# Sequence changes in a minibinder against an Acidihalobacter TfoX domain protein

The target was a TfoX N-terminal domain-containing protein from Acidihalobacter, and the sequence used may represent a single domain of it. The site consisted mainly of strands and loops, where aromatic and methionine side chains lay among charged, mostly basic, residues.

Target sequence: MAKPHPDSEFVAYVLELMQPLGPVRARRMFGGHGLFLDDRMFALIVHGTLYLKTDDQNRKAFERHGLPPFSYTARNRVVSIAYHQAPEDSLEDADAMRAWAQSARAASLRAAR

The binder was a 67-residue miniprotein with four helices.

Starting sequence: DRELRELLRAVREGNFERVFREFRRLWRRRYGSDFPFNTPEELREFREFLRSLSEREFRSFYRDEIA

In silico complex, binder last:
Amino acid sequence: MAKPHPDSEFVAYVLELMQPLGPVRARRMFGGHGLFLDDRMFALIVHGTLYLKTDDQNRKAFERHGLPPFSYTARNRVVSIAYHQAPEDSLEDADAMRAWAQSARAASLRAAR
Amino acid sequence: DRELRELLRAVREGNFERVFREFRRLWRRRYGSDFPFNTPEELREFREFLRSLSEREFRSFYRDEIA
Repeated sequence: MAKPHPDSEFVAYVLELMQPLGPVRARRMFGGHGLFLDDRMFALIVHGTLYLKTDDQNRKAFERHGLPPFSYTARNRVVSIAYHQAPEDSLEDADAMRAWAQSARAASLRAAR
Repeated sequence: DRELRELLRAVREGNFERVFREFRRLWRRRYGSDFPFNTPEELREFREFLRSLSEREFRSFYRDEIA
């Protein structure tokens, strides 16, 4: 009865790369997946693209690498949320993934403060 | 937080018409724009997402992403 989501293989791959962070849990949402650690969302996957949580402290690193935020159009204007595309290197190298995903996790923990 | 407690109660009671109305209102307040997903299929997925969250995950999602 359950057909795999089109992103299911990508989600599994990302979760494997993120294992060093701890028990990351994927929750199906909004035509994609939210990734949670310590009960907080720190990443999302939409249409095969991984986005990582940002805030004022880590956003510049993403911007310097030309990594755009997840965006949509409403009433003829672009709306962005604080999740920026992960660099392609992070998907090819576990050490890179750990560094970039840890930056997103830190942003999620700062939001709790 | 009164808004959070009321939303959590609505989710527990299955009152998703109220939940979606409040999430649209909160999203508009925070981002100045309409909630991005509004088709029946997207709302069904959002309902299933909210039902999948633990209470702690729901509280953090609400505070971090919606309110």

All structures and outcomes were computed rather than measured, with the effect of each change inferred from how a structure prediction rated the interface. Each mutant was made from, and compared with, the best design up to that point, called the parent sequence.

## Helix 4 and the target's strands

The first mutant combined R56W with E65M and was expected to reduce affinity sharply. In the parent sequence, binder Arg56 formed a salt bridge with target Asp39. Binder Glu65 lay against target Met41 and Tyr83, pairing with Lys53 and hydrogen bonding to the Tyr83 side chain. The mutant could not be placed reliably on the target. Neither tryptophan nor methionine carries a charge, so the loss of ion pairs was a plausible cause, although the two changes could not be separated.

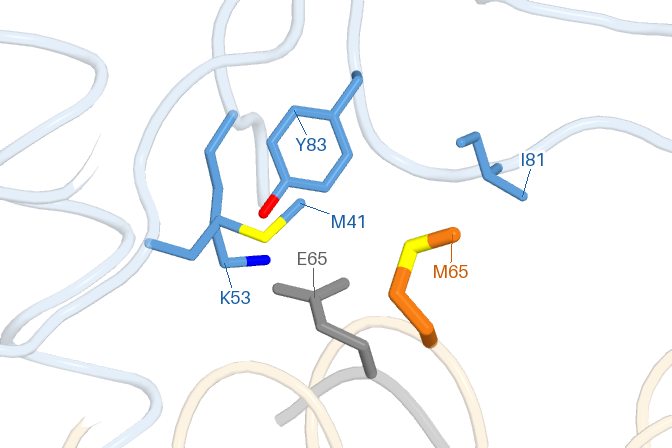
Binder change E65M is shown beside target Met41, Lys53, Ile81 and Tyr83, with the old side chain in gray, the new one in orange and target residues in blue. Each close-up shows one of several predicted models, with close polar atoms joined by dashes; the text goes by what most predictions agree on, which may be fewer bonds.

F37V together with E57F was also expected to hurt badly. Binder Phe37, in a loop, had rested on target Phe30, while binder Glu57 had formed salt bridges with target Arg25 and Arg27 and touched Phe36 and Asp39. No dependable binding mode emerged. Valine may have been too short to reach the aromatic ring, and phenylalanine offered the arginines no countercharge.

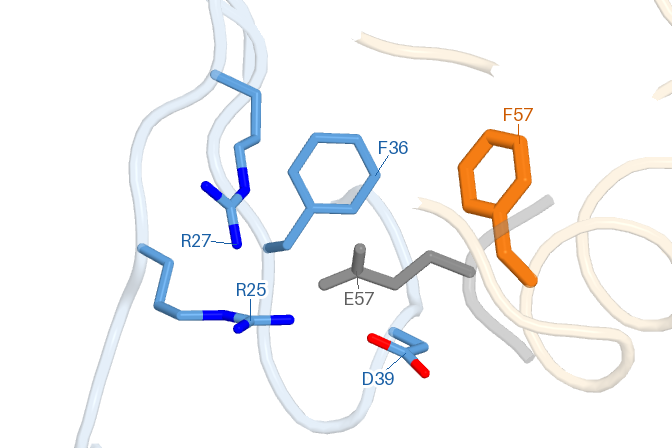
Binder change E57F is shown with target Arg25, Arg27, Phe36 and Asp39.

Made alone, E57W was expected to cause a large drop in affinity. The binder's position again became uncertain, this time with its Phe37 intact. Although binder Glu57 sat near the like charge of target Asp39, its attraction to the neighbouring arginines apparently outweighed that repulsion. A bulky ring may also have fitted poorly in this space.

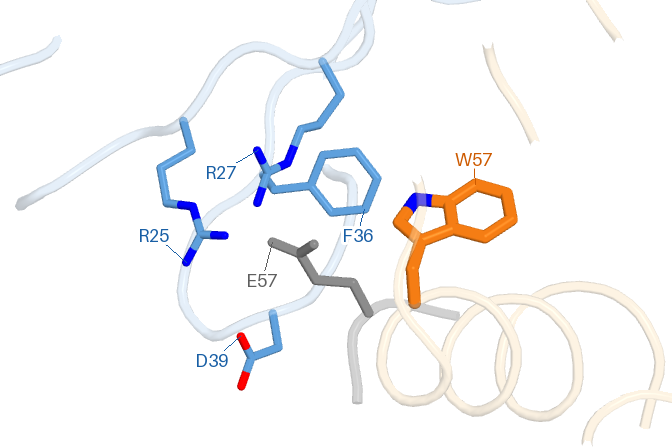
Binder change E57W is shown with target Arg25, Arg27, Phe36 and Asp39, with the mutant laid onto the pose of the parent sequence.

## Helix 1 and the loop after helix 2

E3V was expected to enhance affinity, and this mutant became the parent sequence. Position 3, in binder helix 1, made no lasting contact with the target as either glutamate or valine. Elsewhere, binder Asp34 came to lie against target Arg75, and binder Ser33 lost its hydrogen bond to target Tyr72. These shifts did not clearly explain the gain, which was presumably indirect.

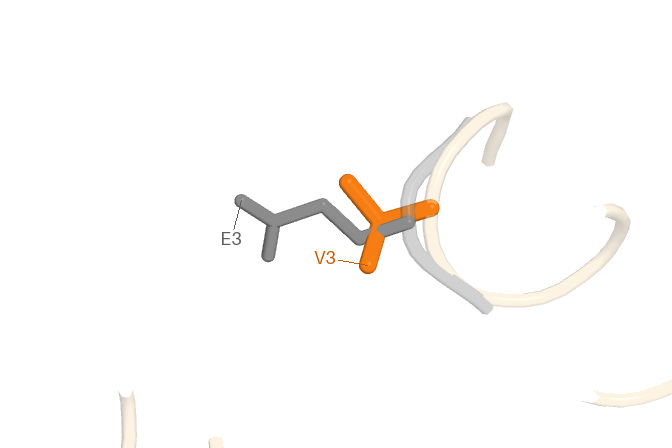
Binder change E3V is shown, with no target residue near enough to be drawn.

## Helix 3, its preceding loop and the end of helix 4

The single change E45Q, in binder helix 3, was expected to reduce affinity greatly. Both glutamate and glutamine lay against target Phe30, so the contacts gave no explanation. The two side chains are similar in size, which pointed to the negative charge as the useful feature, perhaps because this face of the target was rich in arginine.

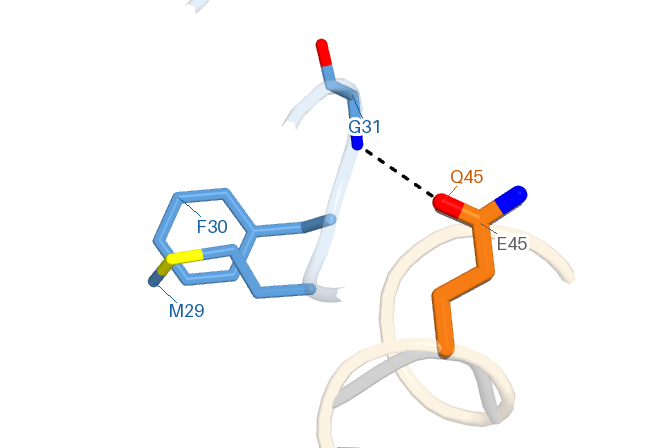
Binder change E45Q is shown with target Met29, Phe30 and Gly31.

When N38D accompanied E45Q, the mutant was expected to hurt binding, though less severely than E45Q alone. Binder loop residue 38 had no persistent target partner in either form, and Gln45 still touched target Phe30. The packing of binder Asp34 against target Arg75 was lost. Nothing in these contacts showed why the pair fared less poorly than the single change.

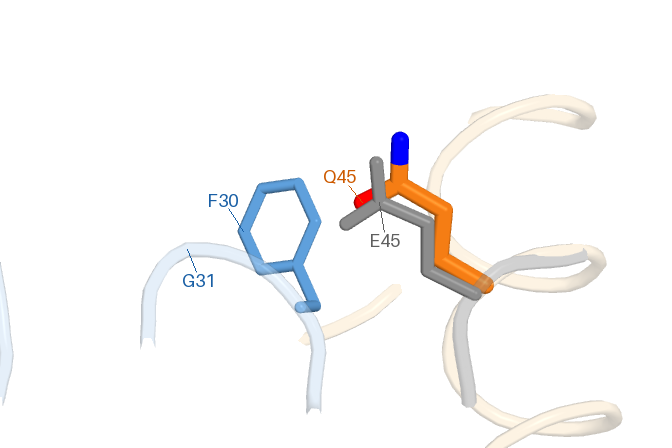
Binder change E45Q is shown with target Phe30 and Gly31.

Pairing N38D with E42F was expected to lower affinity. Neither binder position engaged the target consistently, before or after the changes. The mutant added a charge to the loop and replaced one on helix 3 with an aromatic ring, but the contacts did not reveal which mattered.

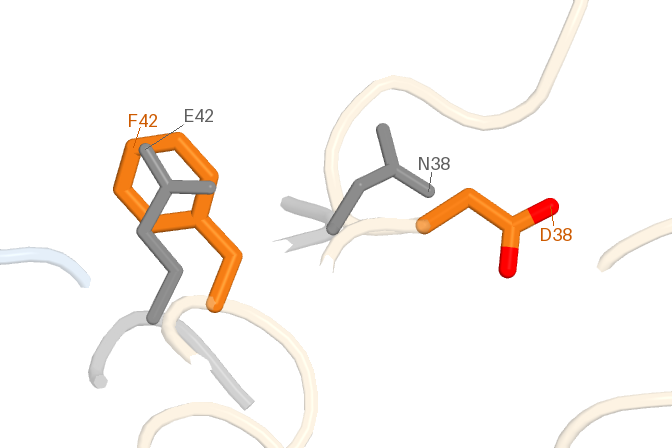
Binder changes E42F and N38D are shown, with no target residue near enough to be drawn.

A steep loss of affinity was expected for E45Q combined with D64N. In the parent sequence, binder Glu45 touched target Phe30, and binder Asp64, on helix 4, formed a salt bridge with target Arg40. With both acids converted to amides, the model found no convincing arrangement of the complex. Loss of the ion pair may have contributed, but E45Q had been very damaging by itself, so the cost of D64N remained unknown.

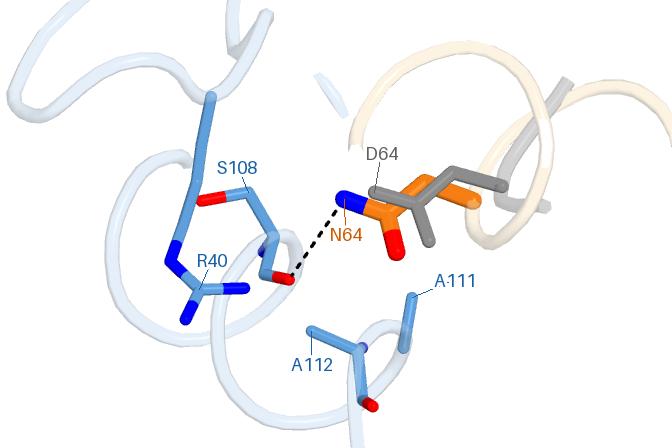
Binder change D64N is shown with target Arg40, Ser108, Ala111 and Ala112.

N38D on its own was expected to hurt. Neither asparagine nor aspartate held a steady contact with the target, leaving an indirect effect on the binder loop as one possibility. The result suggested that N38D could have accounted for the decline seen when it was paired with E42F.

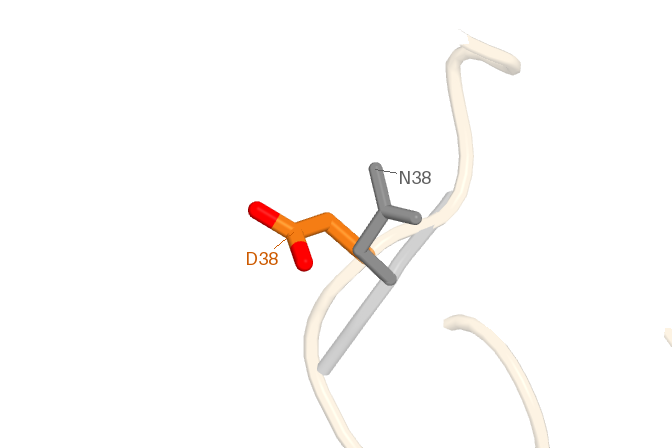
Binder change N38D is shown, with no target residue near enough to be drawn.

The mutant carrying F49Y and D64S was expected to reduce affinity substantially. Binder Phe49, on helix 3, had nestled among target Arg27, Arg28, Met29 and Phe36, and binder Asp64 had paired with target Arg40. The mutant's placement was too uncertain for new contacts to be read. A tyrosine hydroxyl can be costly to bury without a partner, and serine cannot form a salt bridge, so either change could have been responsible.

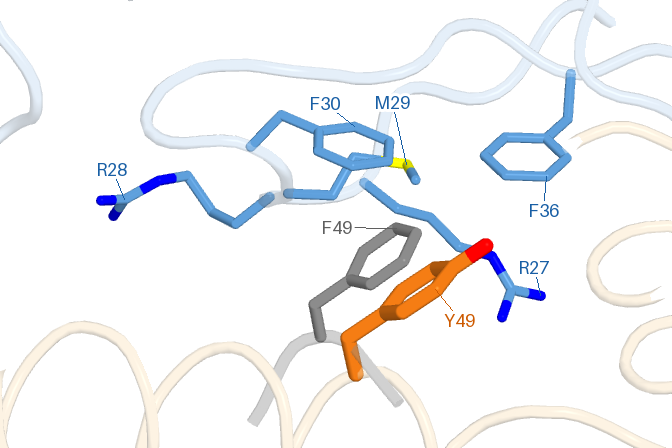
Binder change F49Y is shown with target Arg27, Arg28, Met29, Phe30 and Phe36.

Together, E45D and E65Q were expected to hurt severely. The model no longer settled on a bound position. Aspartate kept the charge at binder position 45 but shortened the chain that had reached target Phe30. Glutamine kept the length at binder position 65 and could in principle still hydrogen bond to target Tyr83, but it lacked the charge to pair with Lys53. Reach, charge or both may have mattered.

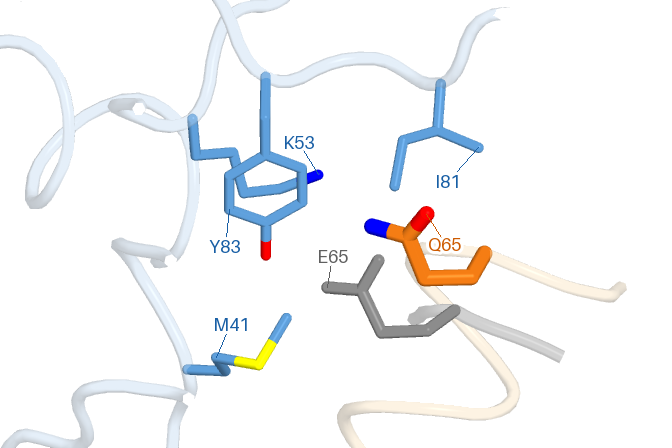
Binder change E65Q is shown with target Met41, Lys53, Ile81 and Tyr83.

Reduced affinity was expected from S52N, at the end of binder helix 3. Serine and asparagine each only grazed target Arg27, so the contacts did not account for the difference. The larger amide found no additional partner.

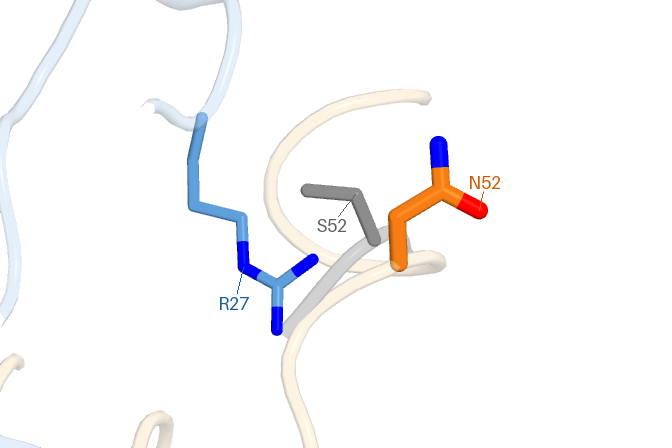
Binder change S52N is shown with target Arg27.

## Helices 2 and 3 and the target's aromatic residues

R21E combined with E42F was expected to enhance affinity greatly, and both changes joined E3V in the parent sequence. Binder position 21, on helix 2, had no stable target contact in either form. Binder Phe42, however, now rested on target Phe30, which Glu42 had not engaged. The binder loop also changed its grip: Phe35 gained a backbone hydrogen bond to target Tyr72 and settled against Tyr72 and Ala74. Backbone hydrogen bonds from binder Gly32 to target Arg77 and from binder Asp34 to target Tyr72 disappeared, as did the packing of Asp34 against target Arg75.

Better burial of the target's aromatic rings was a reasonable explanation, but neither change could be credited alone. Phe42 had made no steady contact when paired with N38D, so its role seemed to depend on context. Glu21 may have contributed by easing charge repulsion along the binder's arginine-rich second helix.

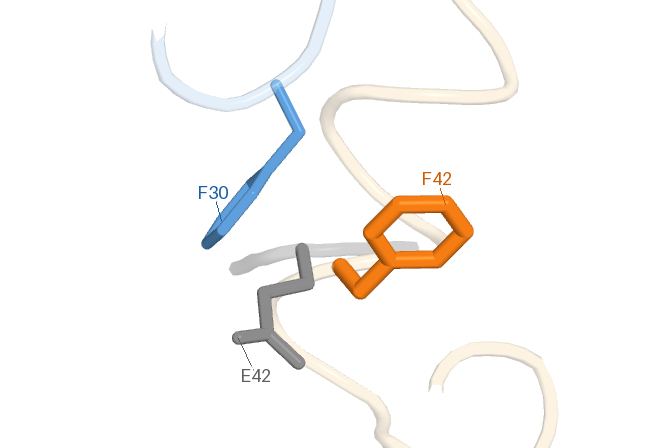
Binder change E42F is shown with target Phe30.

## The polar side chains of helices 3 and 4

In this new parent sequence, E45D with E65M was expected to reduce affinity markedly. Binder Glu45 had still touched target Phe30, and binder Glu65 had retained its contacts with target Met41, Lys53 and Tyr83. No trustworthy complex was obtained for the mutant. Methionine could suit the nonpolar part of the site around position 65, but could not replace the salt bridge. As before, a second change prevented a verdict on Glu65 alone.

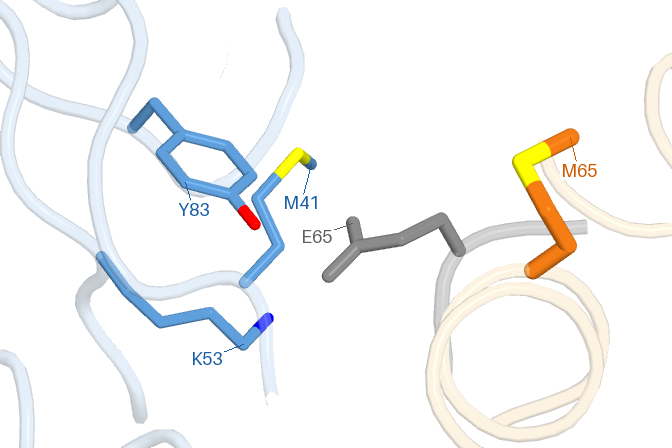
Binder change E65M is shown with target Met41, Lys53 and Tyr83.

S60T, on binder helix 4, was expected to hurt considerably. Threonine preserved the serine's hydrogen bond to the backbone of target Asp39 and its contact with Arg40, and it also pressed against Asp39. Farther away, binder Phe35 lost its backbone hydrogen bond to target Tyr72 and its contact with Ala74. Binder Gly32 regained its backbone bond to target Arg77, and binder Phe37 met target Phe30. The added methyl group may have nudged the whole binder enough to disturb the loop, at a cost that the new contacts did not offset.

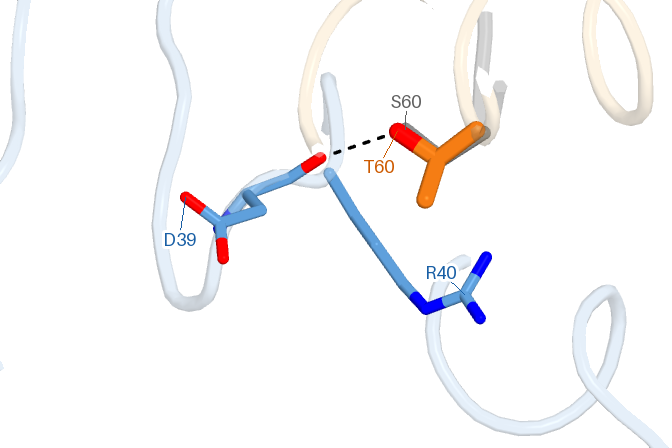
Binder change S60T is shown with target Asp39 and Arg40.

The charge reversal E45R was expected to cut affinity sharply. Whereas binder Glu45 had lain against target Phe30, the arginine sat near the like charge of target Arg28. Binder Phe35 lost its hold on target Tyr72 and Ala74, while binder Ser33 gained a hydrogen bond to Tyr72 and binder Phe37 touched target Phe30. Repulsion probably contributed, but neutral glutamine had also fared poorly here, which suggested a preference for the negative charge itself.

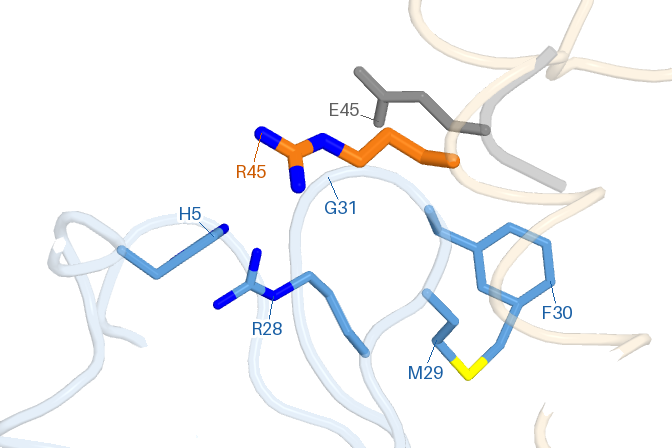
Binder change E45R is shown with target His5, Arg28, Met29, Phe30 and Gly31.

Exchanging neighbouring acids through D64E and E65D was expected to hurt greatly. In the parent sequence, these binder residues paired with target Arg40 and Lys53, respectively. The mutant had the same net charge, yet its position on the target was poorly defined. Side-chain length therefore seemed to matter at one or both positions. An aspartate at 65, for example, might have fallen short of target Lys53 and Tyr83.

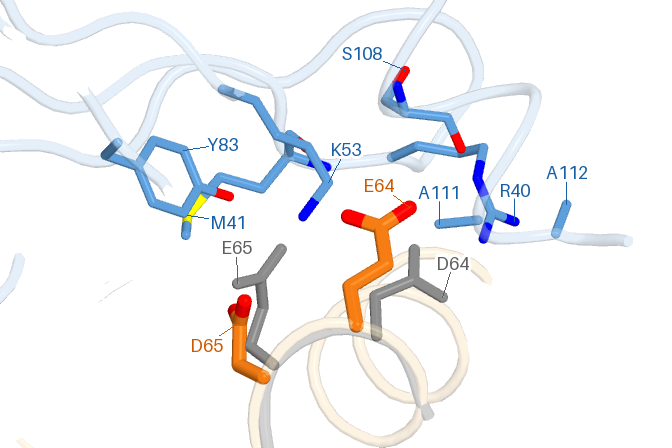
Binder changes E65D and D64E are shown with target Arg40, Met41, Lys53, Tyr83, Ser108, Ala111 and Ala112, with the mutant laid onto the pose of the parent sequence.

For R56I, a large reduction in affinity was expected. Binder Arg56 had lain alongside target Asp39 and formed a salt bridge with it, and without the arginine the model could not position the binder with any certainty. Isoleucine is shorter, branched and uncharged, so this single change supported the inference that Asp39 was best met by a long, positive side chain.

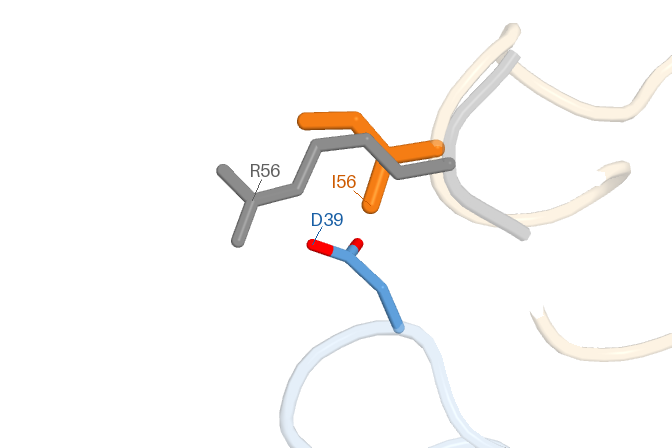
Binder change R56I is shown with target Asp39.

## The interface as a whole

The best design carried E3V, R21E and E42F. Together these changes were expected to enhance affinity greatly over the starting sequence, and the interface was predicted with confidence.

Final sequence: DRVLRELLRAVREGNFERVFEEFRRLWRRRYGSDFPFNTPEFLREFREFLRSLSEREFRSFYRDEIA

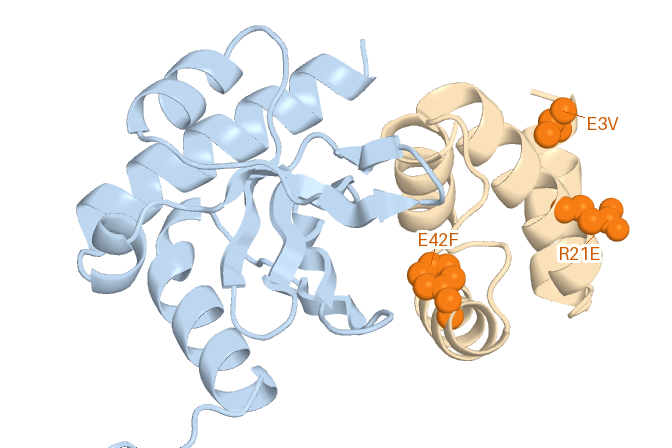
The whole final complex is shown with the target in pale blue, the binder in pale orange and the side chains that differ from the start as orange spheres.

The predictions favored a binder whose helix 4 matched the target's charges in both sign and reach. Binder Arg56 paired with target Asp39, while binder Glu57, Asp64 and Glu65 paired with target Arg27, Arg40 and Lys53, respectively. Binder Ser60 supplied a small hydroxyl group for the backbone of target Asp39. Single changes supported keeping Arg56, Glu57 and Ser60, whereas the evidence for Asp64 and Glu65 came only from double mutants.

Beside these polar contacts, the favored design covered the target's nonpolar patches with large hydrophobic side chains. Binder Phe42 met target Phe30, with an acidic Glu45 alongside, and binder Phe49 and Leu53 lay over target Arg27 and Phe36. Binder Phe61 covered target Met41, and binder Trp27, Tyr31, Phe35 and Pro36 held the target stretch from Tyr72 to Ile81. Of these hydrophobic positions, only 42 and 49 were varied, and neither alone.

The predictions disfavored replacing the charged residues of binder helix 4 with hydrophobic ones, swapping its adjacent acids, neutralizing or reversing Glu45, enlarging Ser52 or Ser60, and placing aspartate at position 38. They favored keeping the charged contacts of helix 4 intact and seeking gains at positions that had not yet engaged the target.